# Sequence changes in a minibinder against a putative intraflagellar transport protein

The target is a putative intraflagellar transport protein from Bilateria, or possibly one domain of it.

Target sequence: MVEIDEYQNYDKALGALSEAYKCLTKAKMKNQSLQEEKLAALKHRIGLVKKFVQARRTYDEDSDEAMKQCQVLLEEPELDSAVRIGDVFGMIIEHYARQEDFRKAYSFMEEMRTRIPTVNMAYYINIKTIEGIHKALDIPMGRGMGVKETPGGGHEEEEEEEELEEELEEDESFA

Starting binder: NLAERIKKELIESAREILKTSDKGRAERRVETILELIQDLIELLEQGDEEARKLAKALREAYKEIKKELKEFKKRNQ

In silico complex, binder last:
């Protein structure tokens, strides 16, 4: 239930943005040639987000095709600016874990760490899925994968989260 | 009124996204929406009067959504 709502609301926002984009393409512009590159880039970014939502919808009907769509997405150079790449990895890893292809799920976890070196896997993937992959492959989780809330068993101090600094960010929001 | 409908839909959908149980995903999606809105505003402001009306509505949506995202981040620190 909650997962259906998540993709539906994102799709609604994308629909509204697409409507605004259509208005922009019909508007009389001061400098048409200078704006063409910006219009194309904007259309591409909206398109990448739509492709991710489409992969989610495809998964329910044809999970093999959805995985191909996800892998094509992983090759897009601007993916992270439009769709968080960890969400794409999470979808792939959860899929192969459901298929009990734990070796393949684990290989995508390793690729995810390579591309997002500081990632907290539990942010994108159900922790029980991660535990299941490790158990099935007889790989210890203790190596850099503490199941504790704080990732720093080695002095990562959790102190820098709330004491200062929030007053400098309000002037940068404009334009 | 098309501009007001777009403004309302953006605000409402962003609010519903922020109710997502996955806090990181919610934040990332709303940030993407804000970036796309900002790109649209920049271009629409260089258009005709109807484009500038839409840019105004989008600016109002941007401010509201950014305020709610800032509050969301504070609550989930």
């Amino acid at each position: 239930m909650v997962e259906i709502d998540e993709y539906q609301n994102y799709d609604k926002a994308l629909g509204a943005l697409s409507e605004a984009y259509k208005c922009l393409t019909k508007a009389k512009m001061k400098n048409q040639s200078l704006q063409e590159e910006k219009l194309a880039a904007l259309k591409h970014r909206i398109g990448l987000v739509k492709k991710f939502v489409q992969a989610r919808r495809t998964y329910d009907e044809d999970s093999d095709e959805a995985m191909k769509q996800c892998q094509v997405l992983l090759e897009e150079p601007e993916l992270d600016s439009a769709v968080r790449i960890g969400d794409v990895f999470g979808m792939i890893i959860e899929h192969y874990a459901r298929q009990e292809d734990f070796r393949k799920a684990y290989s995508f976890m390793e690729e995810m760490r390579t591309r997002i070196p500081t990632v907290n896997m539990a942010y994108y993937i159900n922790i029980k899925t991660i535990e299941g992959i490790h158990k099935a492959l007889d790989i210890p989780m203790g190596r850099g994968m503490g199941v504790k809330e704080t990732p720093g068993g080695g002095h990562e101090e959790e102190e820098e989260e709330e004491e200062l600094e929030e007053e400098l960010e309000e002037d940068e929001s404009f334009a | 009124n098309l501009a007001e409908r777009i403004k309302k839909e953006l605000i409402e959908s962003a609010r519903e996204i922020l109710k997502t149980s996955d806090k990181g995903r919610a934040e990332r999606r709303v940030e993407t929406i804000l970036e796309l809105i900002q790109d649209l505003i920049e271009l629409l402001e260089q258009g005709d009067e109807e484009a500038r009306k839409l840019a105004k509505a989008l600016r109002e949506a941007y401010k509201e959504i950014k305020k709610e995202l800032k509050e969301f981040k504070k609550r989930n620190q």

All structures and effects on binding described here come from computed models of the complex, not from measurements.

## Glu16Gln

Glu16, in helix 1 of the binder, rests against target Asn9. Changing it to glutamine is predicted to strengthen binding, and this design replaces the starting binder as the reference. Gln16 keeps the same partner. A neutral amide may suit this spot better than a carboxylate, although the contacts do not show why.

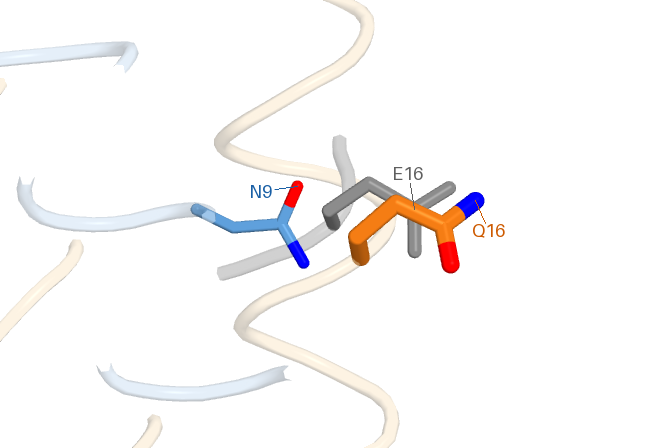
Glu16Gln beside target Asn9, with the old side chain in gray, the new one in orange and the target in blue. In every panel, a dashed line is a polar contact in that particular model; some don't hold up in repeat predictions, and the text doesn't count them.

## Glu35Asp + Leu43Met

In binder helix 2, Glu35 forms a salt bridge with target Arg84, and Leu43 lies against target Leu24 and Lys38. Predicted binding is about the same, so the reference stands. The shorter Asp35 only grazes target Arg45 and Arg84, while Met43 adds target Gln35 and Leu39. The effects may cancel, or both may be small.

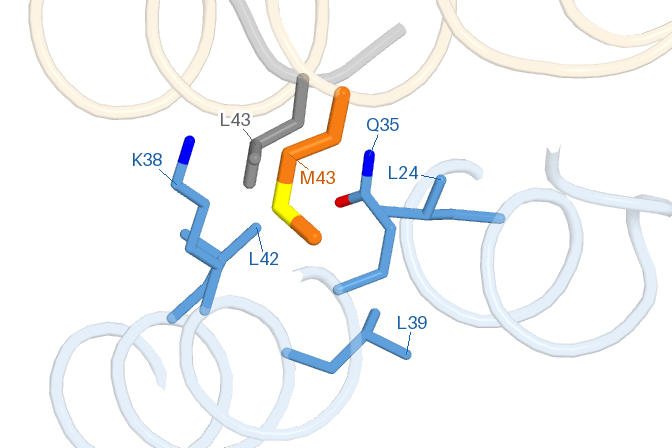
Leu43Met with target Leu24, Gln35, Lys38, Leu39 and Leu42.

## Leu44Glu + Arg59Phe

Binder Leu44, in helix 2, touches target Leu24, whereas Arg59, in helix 3, has no stable target contact. The pair is predicted to weaken binding greatly and is dropped. Glu44 still meets Leu24, but the binder shifts and its Leu40 loses target Ala20. A charge against a hydrophobic side chain is a plausible cause, though Phe59 may contribute.

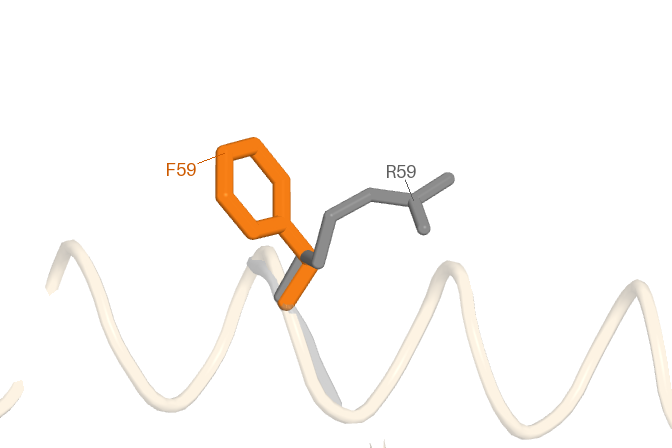
Arg59Phe, with the old binder laid onto the new pose and no target residue near enough to draw.

## Leu36Ile

Leu36, midway along binder helix 2, sits among target Leu17, Arg45 and Ile46. Isoleucine leaves predicted binding essentially unchanged and is not adopted. Ile36 loses Arg45 but keeps Leu17 and Ile46, suggesting that the hydrophobic partners matter most.

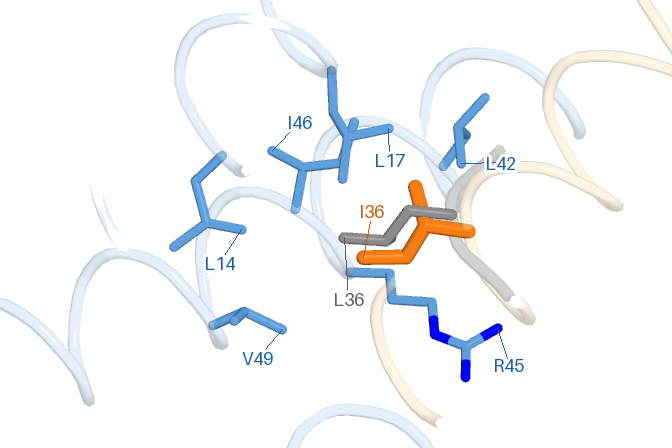
Leu36Ile among target Leu14, Leu17, Leu42, Arg45, Ile46 and Val49.

## Leu10Pro

Leu10, in binder helix 1, covers target Ala13, Ala16 and Leu17. A large weakening of binding is predicted, and the reference stays. Pro10 reaches only Ala16, and binder Leu2 and Arg5 lose target Cys23 and Glu19, respectively. Proline lacks the backbone NH needed for helical hydrogen bonding, so it probably disturbs the helix as well as the packing.

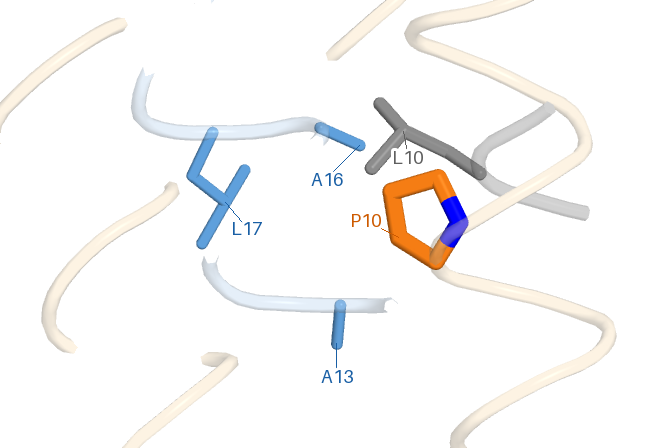
Leu10Pro facing target Ala13, Ala16 and Leu17.

## Arg52Gln

Arg52, in binder helix 3, makes no lasting contact with the target. The change is predicted to have little effect on binding and is not kept. Gln52 also lacks a steady partner, which likely explains the tolerance.

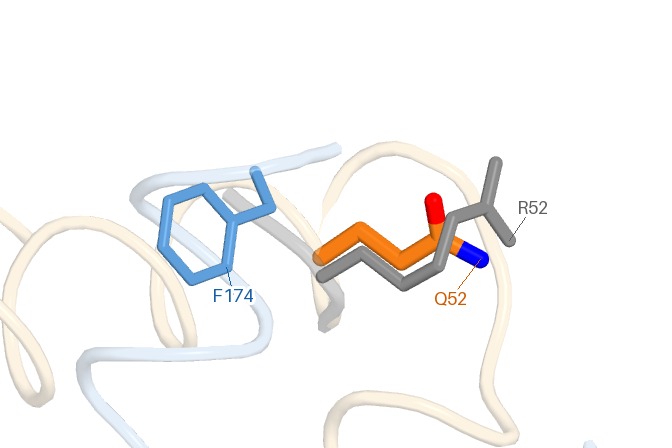
Arg52Gln with target Phe174.

## Leu10Ile + Ser21Met

Binder Leu10 contacts target Ala13, Ala16 and Leu17, while Ser21, in the loop after helix 1, only brushes target Val2. Together the changes are predicted to strengthen binding, and both enter the reference. Ile10 gives up Ala13, Met21 settles against target Glu6 and Tyr7, and binder Ser13 gains target Lys12. The new loop packing may outweigh the contacts that binder Thr20 and Arg29 lose with target Glu6, but neither change is tested alone.

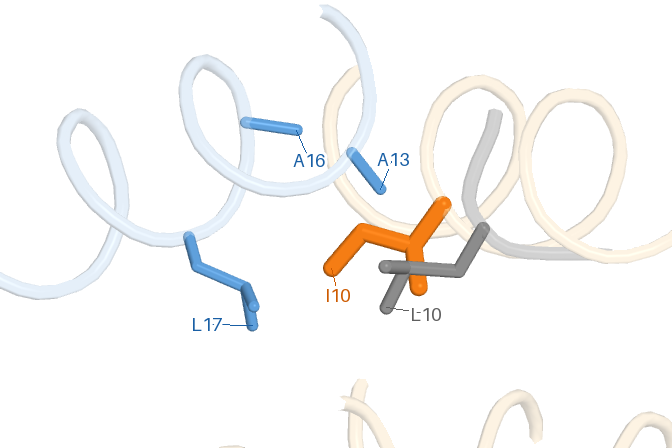
Leu10Ile beside target Ala13, Ala16 and Leu17.

## Ile41Met + Arg59Tyr

Neither Ile41, in binder helix 2, nor Arg59, in helix 3, holds a steady target contact. This design is predicted to weaken binding and is set aside. The new residues gain no stable partners, while binder Arg28 loses its packing against target Asp87 and its hydrogen bond to the backbone of target Tyr123. The effect seems indirect and cannot be assigned to either change.

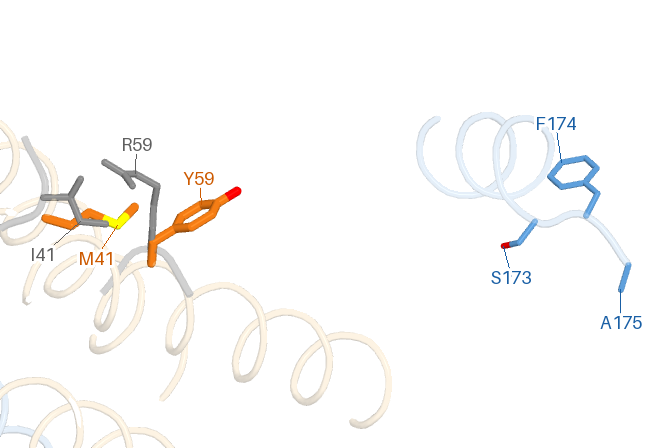
Ile41Met + Arg59Tyr with target Ser173, Phe174 and Ala175.

## Leu44Ile

Binder Leu44 leans on target Leu24. Its isomer is predicted to weaken binding sharply, so leucine remains. Ile44 still touches Leu24, and the contacts do little to explain so large an effect. Given the earlier Glu44 design, this site may need leucine's particular shape as well as its hydrophobicity.

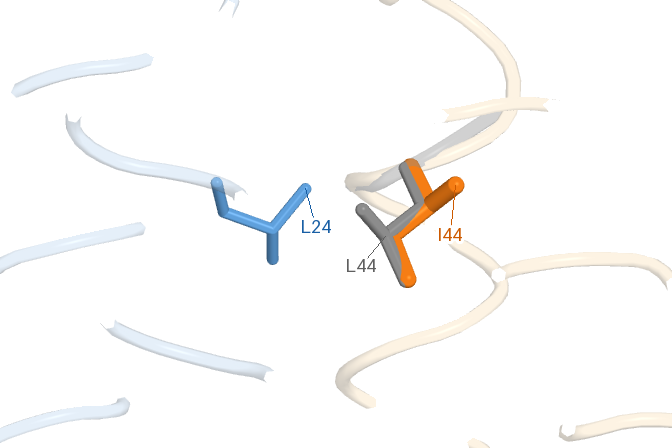
Leu44Ile against target Leu24.

## Ile10Leu + Glu35Phe

Binder Ile10 touches target Ala16 and Leu17, and in this reference Glu35 pairs with target Arg45. Predicted binding holds level, and neither change is kept. Leu10 regains target Ala13, while Phe35 finds no steady partner. Unless the changes offset each other, position 10 accepts either isomer, which hints that Met21 drove the earlier gain.

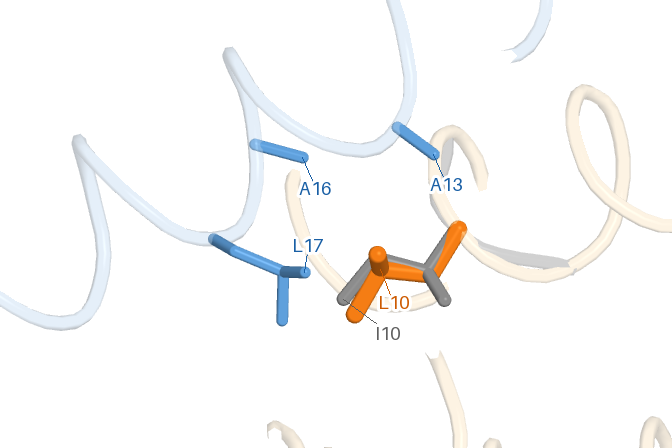
Ile10Leu with target Ala13, Ala16 and Leu17.

## Leu36Trp + Leu40Asn

On binder helix 2, Leu36 contacts target Leu17, Arg45 and Ile46, and Leu40 contacts target Leu17, Ala20, Tyr21 and Leu42. Replacing both is predicted to weaken binding severely, and the reference is retained. The binder moves, with Trp36 against target Leu17, Arg45 and Val49 and Asn40 hardly reaching the surface. A bulky ring and a short polar side chain could each disrupt this largely hydrophobic patch.

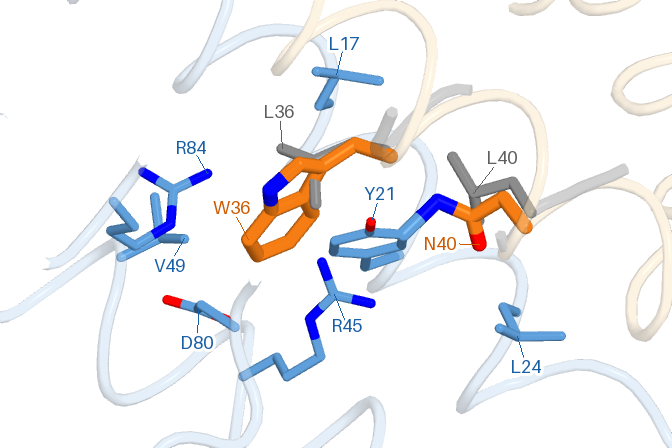
Leu36Trp + Leu40Asn amid target residues including Leu17, Tyr21, Leu24, Arg45 and Val49.

## Arg28Trp + Leu58Val

Arg28, early in binder helix 2, forms a salt bridge with target Asp87, hydrogen-bonds to the backbone of target Tyr123 and lies against target Tyr124. Leu58, in helix 3, skims target Ala20. The changes are predicted to weaken binding greatly and are discarded. The binder repositions, Trp28 meets target Val83 and Arg84, and Val58 has no stable contact. Losing arginine's polar interactions is the likelier cause, though valine could also unsettle helix 3.

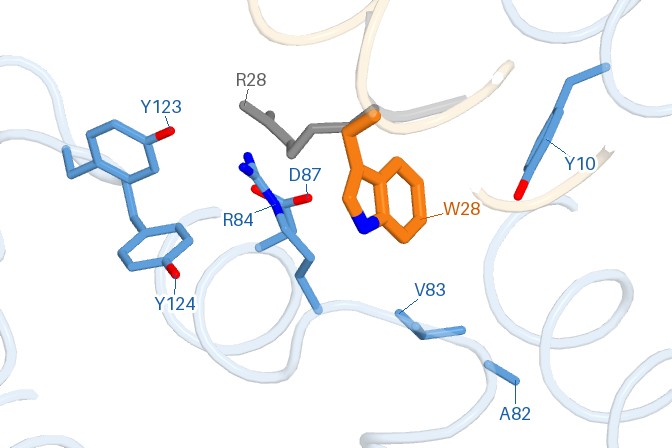
Arg28Trp with target residues including Val83, Arg84, Asp87, Tyr123 and Tyr124.

## Arg5Ile + Ile33Gly

Arg5, in binder helix 1, lightly touches target Glu19, and Ile33, in helix 2, rests on target Tyr10 and Ala13. Much weaker binding is predicted, leaving the reference in place. Neither new residue holds a contact, and binder Ile10 and Met21 lose target Leu17 and Tyr7, respectively. Glycine probably leaves a cavity and loosens the helix, although its effect is not separated from that of Ile5.

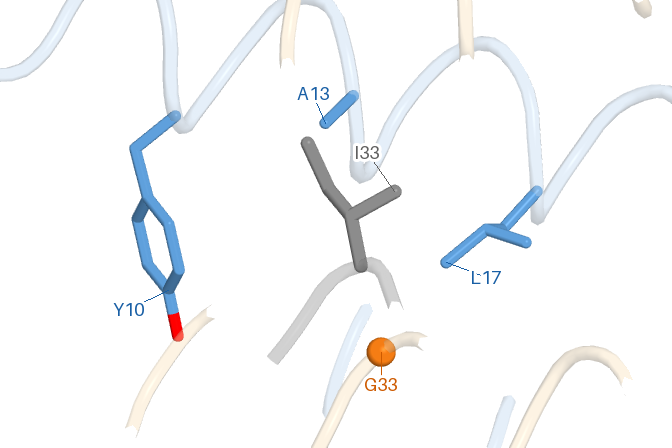
Ile33Gly opposite target Tyr10, Ala13 and Leu17.

## Thr32Leu

Thr32, in binder helix 2, abuts target Val49. Leucine here is predicted to weaken binding substantially and is rejected. Leu32 keeps Val49 and adds target Arg84, while binder Asp39 loses target Leu42. The larger side chain may crowd the site and alter how the helix sits.

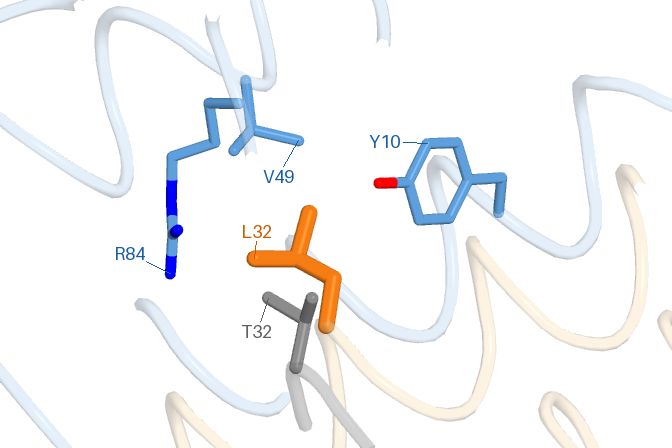
Thr32Leu near target Tyr10, Val49 and Arg84.

## Asp22Glu + Arg29Ala

Binder Asp22, in the loop, has no steady target partner. Arg29, in helix 2, contacts target Tyr7, Tyr10 and Phe52, with a hydrogen bond to Tyr7 and a salt bridge to target Asp87. The pair is predicted to strengthen binding, and this design becomes the reference.

Glu22 makes a backbone hydrogen bond to target Glu6, and Ala29 retains only Tyr10. Binder Met21 gains target Tyr10, while binder Arg25 and Glu35 add salt bridges to target Glu94 and Arg84, respectively. Removing a long side chain may let its neighbours settle more favorably, but Glu22 could equally be responsible.

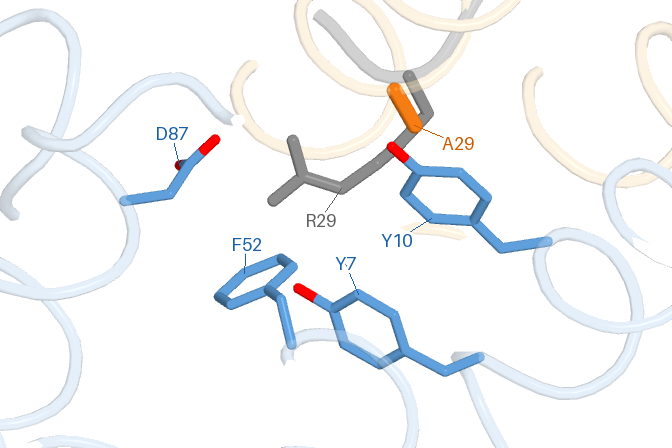
Arg29Ala with target Tyr7, Tyr10, Phe52 and Asp87.

## Leu43Ala

Binder Leu43 lies against target Leu24 and Lys38. Shortening it makes no clear difference to predicted binding, so the reference keeps leucine. Ala43 touches only Leu24. As the Met43 design was also neutral, side-chain size seems to matter little here.

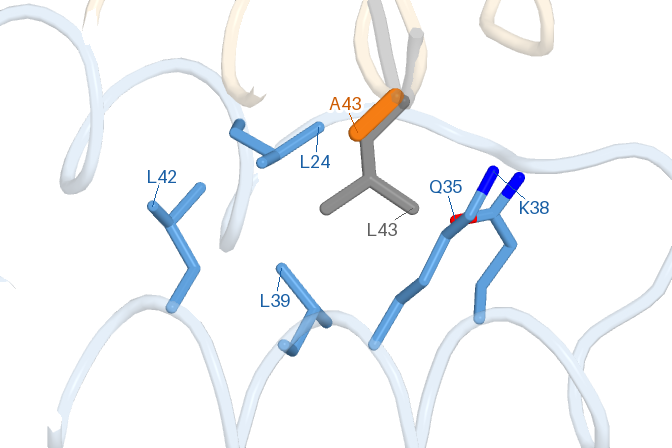
Leu43Ala beside target Leu24, Gln35, Lys38, Leu39 and Leu42.

## Glu35Trp

Binder Glu35 now forms salt bridges with target Arg45 and Arg84. Tryptophan is predicted to leave binding much as it is and is not carried forward. Trp35 has no steady contact, so the bridges appear dispensable, in line with the Asp35 and Phe35 designs. Their attraction may only just repay the cost of stripping water from the charges.

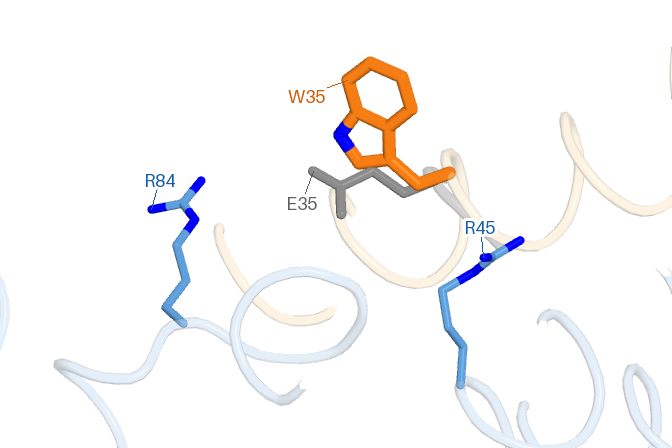
Glu35Trp with target Arg45 and Arg84.

## Leu10Ile + Glu16Gln + Ser21Met + Asp22Glu + Arg29Ala

The best design carries these five changes. Together they are predicted to strengthen binding greatly over the starting binder, and the interface is modelled with confidence.

Final binder: NLAERIKKEIIESARQILKTMEKGRAERAVETILELIQDLIELLEQGDEEARKLAKALREAYKEIKKELKEFKKRNQ

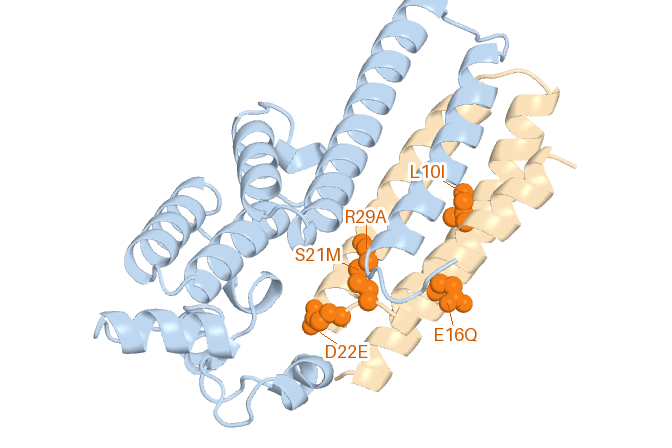
The final complex, with the target in pale blue, the binder in pale orange and the changed side chains as orange spheres.

The predictions favor a closely fitted aliphatic face on the binder. Leucine or isoleucine at positions 10 and 36, together with Ile33 and Leu40, covers the target helix from Tyr10 to Tyr21. Binder Leu44 extends this face to target Leu24, and the compact Thr32 fits against target Val49.

Around that face, the favored designs keep binder Arg28 against target Asp87 and Tyr123 and place a neutral Gln16 beside target Asn9. Binder Met21, Glu22 and a small Ala29 appear to suit the region of target Glu6, Tyr7 and Tyr10, although each arrives as part of a pair. Binder positions 35, 43 and 52 tolerate the replacements tried.

The predictions argue against proline at binder position 10, leucine at 32 and isoleucine at 44. With less certainty, because the changes are paired, they also disfavor tryptophan at 28 or 36, glycine at 33, polar side chains at 40 or 44, and aromatic residues at 59.